Mutations in a minibinder against a bacterial short-chain dehydrogenase-reductase

The target, a bacterial short-chain dehydrogenase-reductase protein: MSQEKHDLGREYYKKVYADTLPEMPERGKFAFFDYMLETLFGTLWADEESLSIRDRRLVILGVIMSVGSNDLFSIQARAALMNKELSLKELEQIIITGTQYCGYPKVAAFNAILKELMDEFPENK

The starting minibinder, 74 residues long: SPADDADAFELMKFLFEGLMEAQRRGGTPADKEDVYQRAAKKFPKFEENDLKIFFIFIHSLSVANPDSLRAALQ

This is the structural model for those sequences.
Amino acid sequence: MSQEKHDLGREYYKKVYADTLPEMPERGKFAFFDYMLETLFGTLWADEESLSIRDRRLVILGVIMSVGSNDLFSIQARAALMNKELSLKELEQIIITGTQYCGYPKVAAFNAILKELMDEFPENK
Amino acid sequence: SPADDADAFELMKFLFEGLMEAQRRGGTPADKEDVYQRAAKKFPKFEENDLKIFFIFIHSLSVANPDSLRAALQ
């Protein structure tokens, strides 16, 4: 594992989550997070030439709706709004799309999260 | 470090089992907060920030791919 990949991974961790999550542990403290920073963030997310952060986020939002996790949806949607990747209108359309294709049983829960985000980001629309 | 990784493994097992139990009971915010608070009491040597990070990512993995996480923590 390289210091360069670790540092890049830490940069992308902050970027991807719009700095809303706690700091990752220092390098060398926990192997679990060292690997995550170097691979998930420092290699996959950092490869913006292959697929942009916005487009990877759209894929992840689809996966999250398929598994039905309210907490994960809220984290990703908030980051997308803070990074100006998506508008509230686009998030609404993402939920509508997800409802049609994922067999999504909790439409009301995701719509409630959207309403909370509308209150939190009034200037986004 | 190896010693920190052994402690982290035990924390991850505790969080995973607690979050799976919470999910079976409906997965409410209160149920998940109870898991976090019990972890904080059982593993007081972890800094608060580290505990939060483990909680966030173990919760994410337990939702997305619980069978793979269970196998890894055996």
């Amino acid at each position: 594992m390289s210091q360069e990949k670790h540092d890049l991974g830490r940069e992308y961790y902050k970027k991807v989550y719009a700095d809303t999550l706690p700091e990752m542990p220092e390098r060398g403290k926990f192997a679990f997070f060292d690997y995550m920073l170097e691979t998930l963030f420092g290699t996959l997310w950092a490869d913006e030439e292959s697929l942009s952060i916005r487009d990877r986020r759209l894929v992840i939002l689809g996966v999250i709706m398929s598994v039905g996790s309210n907490d994960l949806f809220s984290i990703q949607a908030r980051a997308a709004l803070m990074n100006k990747e998506l508008s509230l209108k686009e998030l609404e359309q993402i939920i509508i799309t997800g409802t049609q294709y994922c067999g999504y049983p909790k439409v009301a829960a995701f719509n409630a999260i959207l309403k909370e985000l509308m209150d939190e980001f009034p200037e986004n629309k | 470090s190896p010693a920190d990784d052994a402690d982290a493994f035990e924390l991850m097992k505790f969080l995973f089992e607690g979050l799976m139990e919470a999910q079976r009971r409906g997965g409410t915010p209160a149920d998940k907060e109870d898991v976090y608070q019990r972890a904080a009491k059982k593993f007081p040597k972890f800094e608060e920030n580290d505990l939060k990070i483990f909680f966030i990512f173990i919760h994410s993995l337990s939702v997305a791919n619980p069978d793979s996480l269970r196998a890894a923590l055996q």

The site centred on a hydrophobic stretch of the target, F30, F32, F33 and M36, together with Y13 and the loop running from L21 to P25. Target K29 and D71 supplied charges, and V67 and L72 formed another nonpolar patch. The binder laid its third helix across this surface, while its first helix met target F30, A31 and F32.

All structures and binding effects described here were computed, and would need confirming by experiment. Each design was compared with the reference, meaning the best binder up to that point.

Design 1. When I58W was introduced into the binder's third helix, predicted binding weakened. The isoleucine had only grazed target F32, and the tryptophan found no lasting contact. Other contacts shifted: binder H59 moved from target D71 to V67, binder V63 left target L72, and binder D50 and I53 picked up target P25 and M24, respectively. The bulky indole may have altered how the helix sat. The starting binder remained the reference.

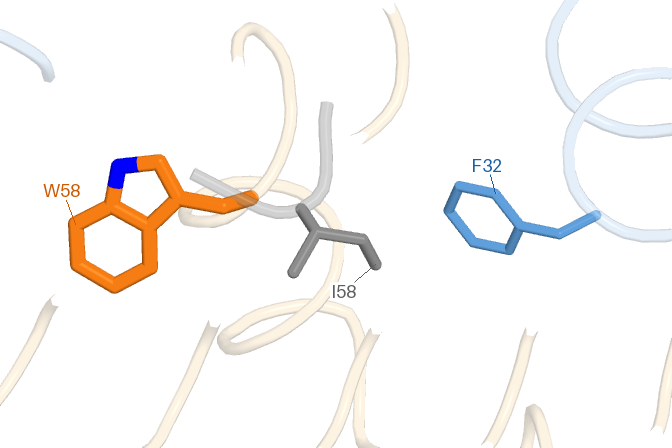
I58W beside target F32, with the old side chain in gray, the new one in orange and the target in blue. These views use one predicted model apiece and draw its polar contacts as dashes; the discussion ignores those that don't recur across predictions.

Design 2. With A64L, at the end of the third helix, modelled binding improved. The alanine had made no consistent contact, whereas the leucine reached target L72. The longer aliphatic side chain probably buried nonpolar surface that a methyl group left uncovered. This design became the reference.

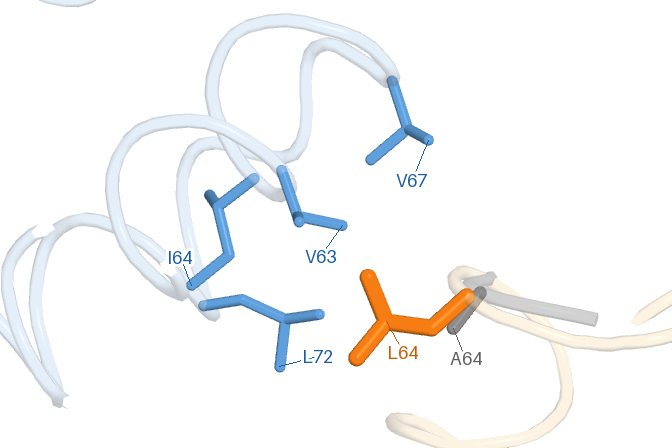
A64L with target V63, I64, V67 and L72.

Design 3. As far as predicted binding went, F54M in the third helix was detrimental. Methionine still lay against target F30 and F33, but a flexible chain presumably fitted those rings less well than another ring did. Binder L61 also lost target F32, and binder S1 lost its backbone hydrogen bond to target K29. F54 was kept.

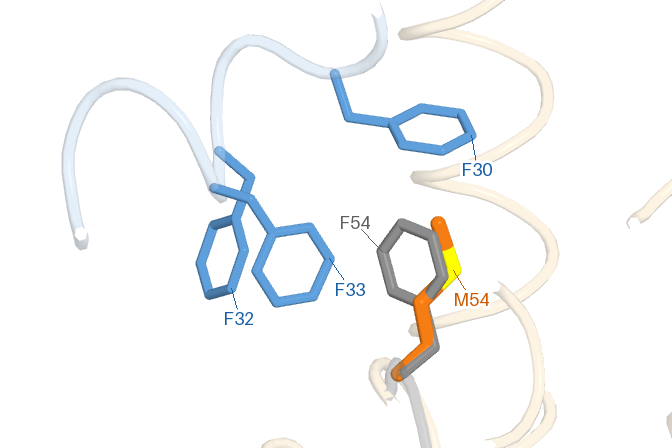
F54M with target F30, F32 and F33.

Design 4. Putting D4N into the first helix improved computed binding. The aspartate had rested on target F30; the asparagine only brushed it, and binder A3 settled against that ring instead. Binder S1 gave up its backbone hydrogen bonds to target G28 and K29. These contacts did not readily explain the gain, although removing a charge beside a hydrophobic ring may have helped. D4N joined A64L in the reference.

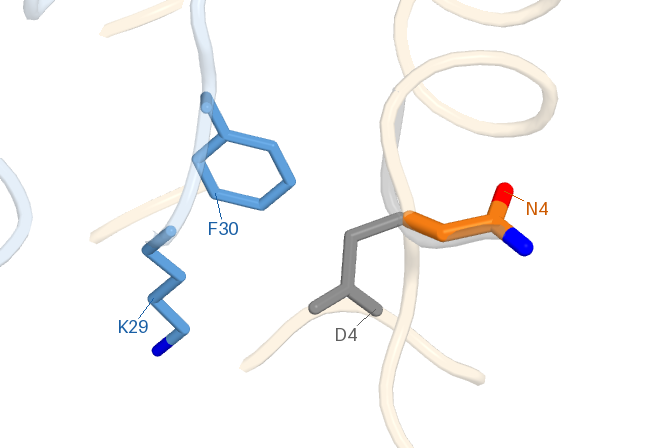
D4N near target K29 and F30.

Design 5. With E17D, predicted binding held steady. Neither acid engaged the target from this first-helix position, and shortening the side chain preserved its charge. The reference was unchanged.

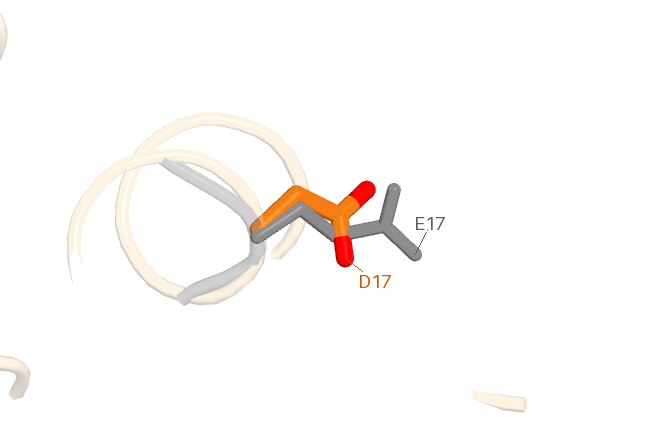
E17D, with no target residue close enough to draw.

Design 6. For modelled binding, the pair I53L and N65Q was beneficial. In the third helix, L53 touched the same target residues as the isoleucine had: P22, M24, P25 and F33. Binder position 65, in the following loop, had no stable contact before or after. Binder F54 and F57 both gained target F32, while F57 let go of target F33. Leucine's different branching may have let the neighbouring rings repack, but neither mutation was tested alone, so the credit belonged to the pair. Both were carried forward.

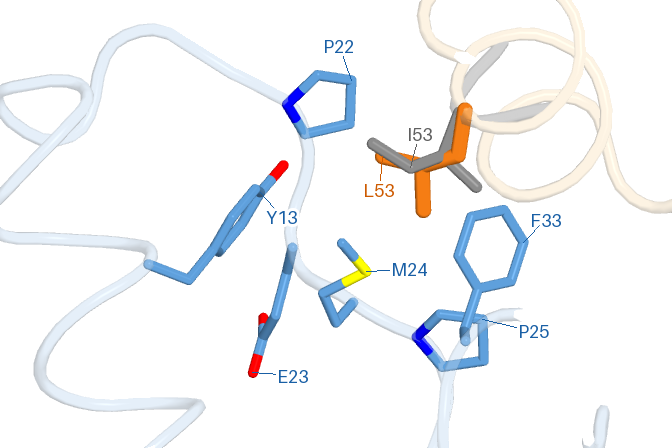
I53L among target Y13, P22, E23, M24, P25 and F33.

Design 7. When F54L was introduced, computed binding weakened. The phenylalanine had spanned target F30, F32 and F33, whereas leucine no longer reached F30. Binder F57 regained target F33, evidently without making up the difference. As with methionine, hydrophobicity alone seemed a poor substitute for a broad aromatic face, and F54 stayed.

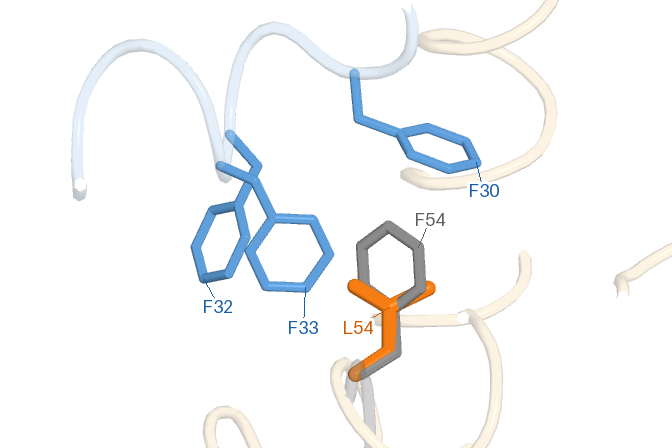
F54L against target F30, F32 and F33.

Design 8. With K42R, in the second helix, binding was predicted to stay about the same. One positive side chain replaced another, and neither made lasting contact with the target. The mutation was not retained.

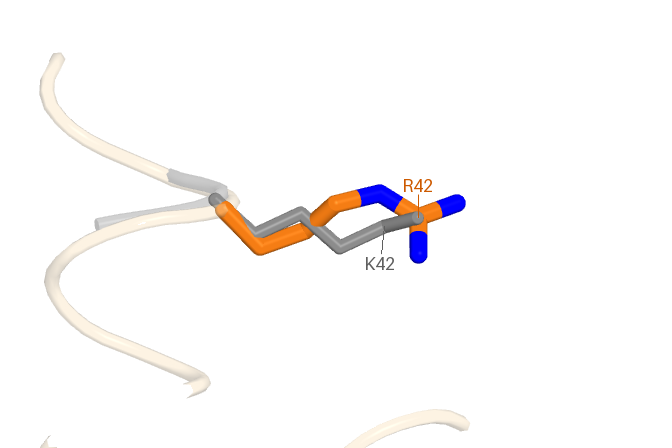
K42R, with no target residue within drawing range.

Design 9. In terms of expected binding, L64Y was neutral. Tyrosine kept the leucine's contact with target L72 and extended to target V63 and I64. The patch therefore had room for a ring, but the wider contact brought no clear return, perhaps because partly burying a hydroxyl offset it. The reference kept L64.

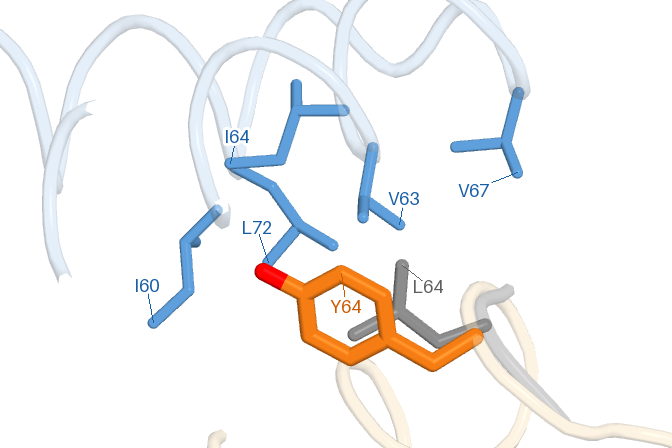
L64Y with target I60, V63, I64, V67 and L72.

Design 10. Introducing E47D, in the loop before the third helix, left predicted binding about where it was. The shorter acid still formed the salt bridge to target K29, suggesting that either length could deliver the charge. Binder D5 also gained packing against target A31. E47 remained in place.

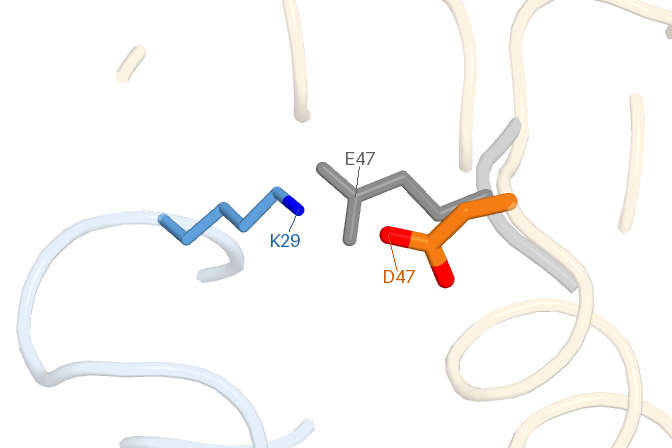
E47D beside target K29.

Design 11. With N4Y, modelled binding hardly moved. Where asparagine had skimmed target F30, tyrosine lay against both K29 and F30, and binder D5 again packed against target A31. Added contact at this end of the first helix apparently counted for little, and N4 was kept.

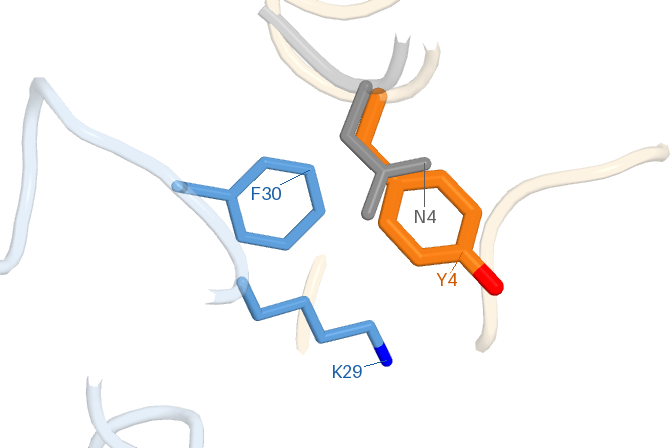
N4Y with target K29 and F30.

Design 12. As for computed binding, F54V was detrimental. Of target F30, F32 and F33, the short, branched valine reached only F33. The losses spread along the helix: binder F57 parted from target Y17 and F32, and binder L61 from target F32, although F57 picked up target F33. This suggested that the ring at 54 also helped seat its neighbours. The reference stood.

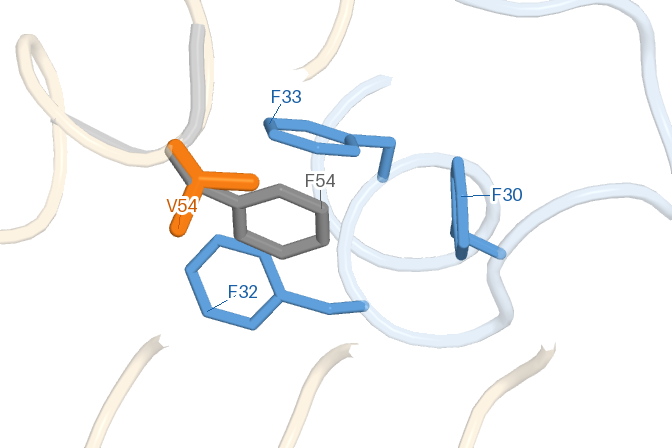
F54V facing target F30, F32 and F33.

Design 13. When N4T was introduced, predicted binding stayed much the same. Threonine, like asparagine, made only glancing contact with target F30. Three quite different uncharged residues had now performed alike, consistent with the earlier gain coming from removal of the aspartate. N4 again stayed.

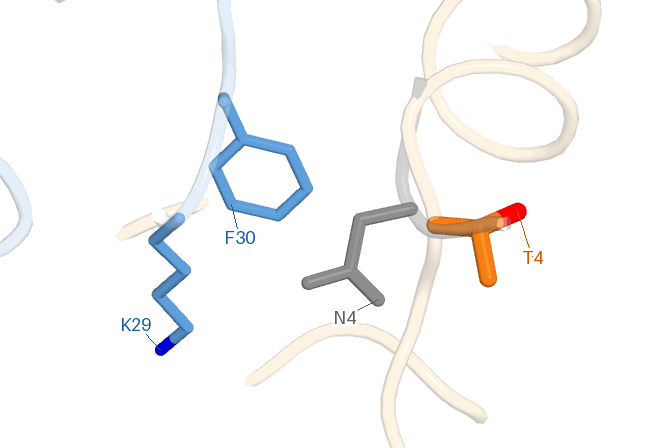
N4T near target K29 and F30.

Design 14. With F46M, in the loop before the third helix, computed binding held steady. The phenylalanine had leaned on target F30 and the methionine scarcely reached it, while binder N4 gained a contact with target K29. Unlike the ring at 54, this one appeared replaceable, though the mutation was not adopted.

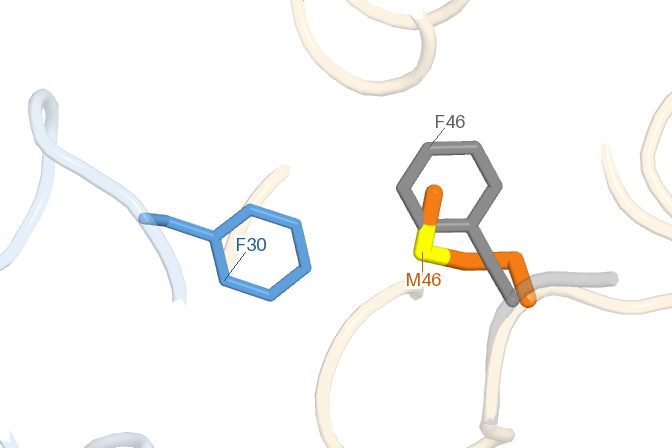
F46M beside target F30.

Design 15. As far as modelled binding went, V63A in the binder's third helix was neutral. The valine had sat against target L72, whereas alanine just grazed target V67, S69 and L72. Binder L64 may have covered that patch well enough to make the valine dispensable. The reference was left as it was.

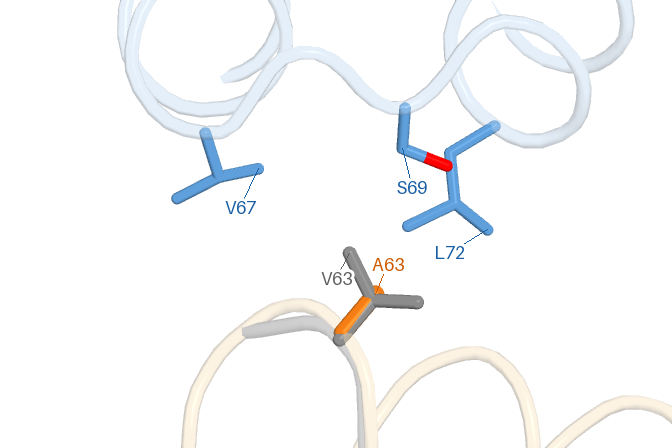
Binder V63A with target V67, S69 and L72.

Design 16. Placing F57I in the middle of the third helix weakened predicted binding. The phenylalanine had reached target Y13, Y17, M24, F32 and M36, of which isoleucine retained only F32 and M36. Binder I56 also lost target L21, and binder L61 lost target F32. A shorter, beta-branched side chain probably could not fill the space out to the tyrosines. F57 was kept.

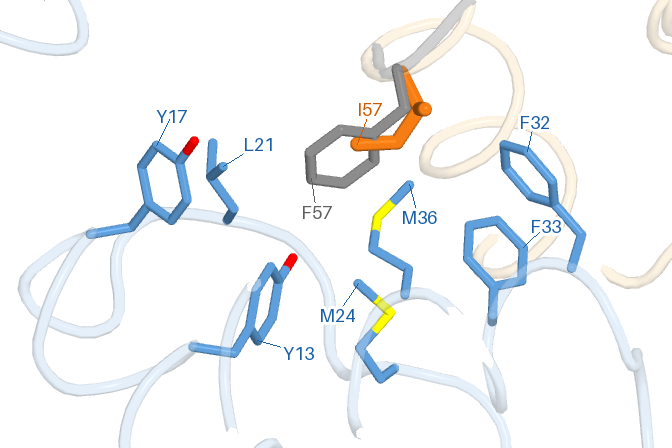
F57I among target Y13, Y17, L21, M24, F32, F33 and M36.

Design 17. With R24K, in the binder's first helix, expected binding was essentially unchanged. The positive charge was conserved, and neither residue held a contact with the target. The mutation was not carried forward.

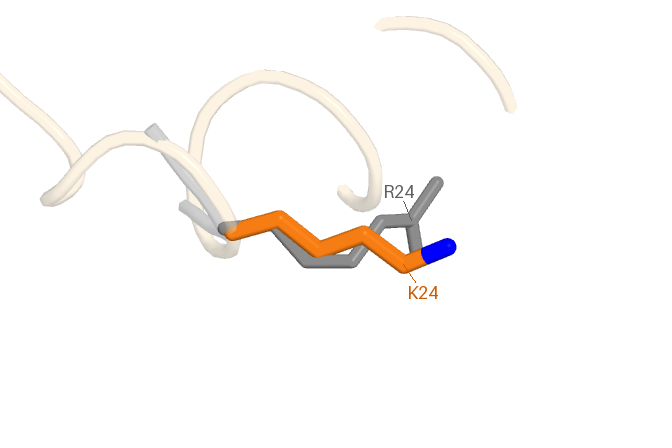
R24K, with no target residue near enough to show.

The best binder overall was design 6, which carried D4N, I53L, A64L and N65Q. It was predicted to bind far better than the starting sequence, and its interface was modelled with confidence.

Its sequence: SPANDADAFELMKFLFEGLMEAQRRGGTPADKEDVYQRAAKKFPKFEENDLKLFFIFIHSLSVLQPDSLRAALQ

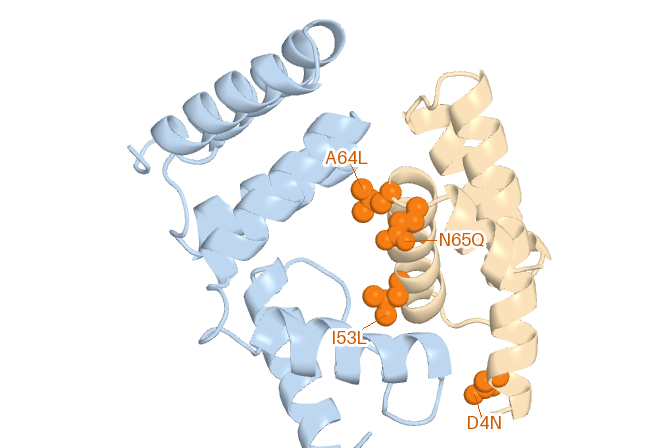
The final complex, with the target in pale blue, the binder in pale orange and the side chains that differ from the start as orange spheres.

Against this target, the predictions favored a helix presenting phenylalanines at binder positions 54 and 57, the first against target F30, F32 and F33, the second reaching Y13, Y17, M24, F32 and M36. They also favored a large hydrophobic residue at binder 64 to cover target L72, with leucine and tyrosine about equal, and an uncharged residue at binder 4. Leucine at binder 53, against the target's P22 to P25 loop, was favored in combination with glutamine at 65.

Around that core, either acid at binder 47 served to pair with target K29. The salt bridges from binder D50 to target K29 and from binder K32 to target D71 persisted but were never tested. Binder positions 46 and 63 tolerated smaller side chains, and conservative swaps away from the interface made little difference. What the predictions argued against was aspartate at binder 4, tryptophan at 58, alanine at 64, and trading the ring at 54 or 57 for a non-aromatic side chain, even a hydrophobic one.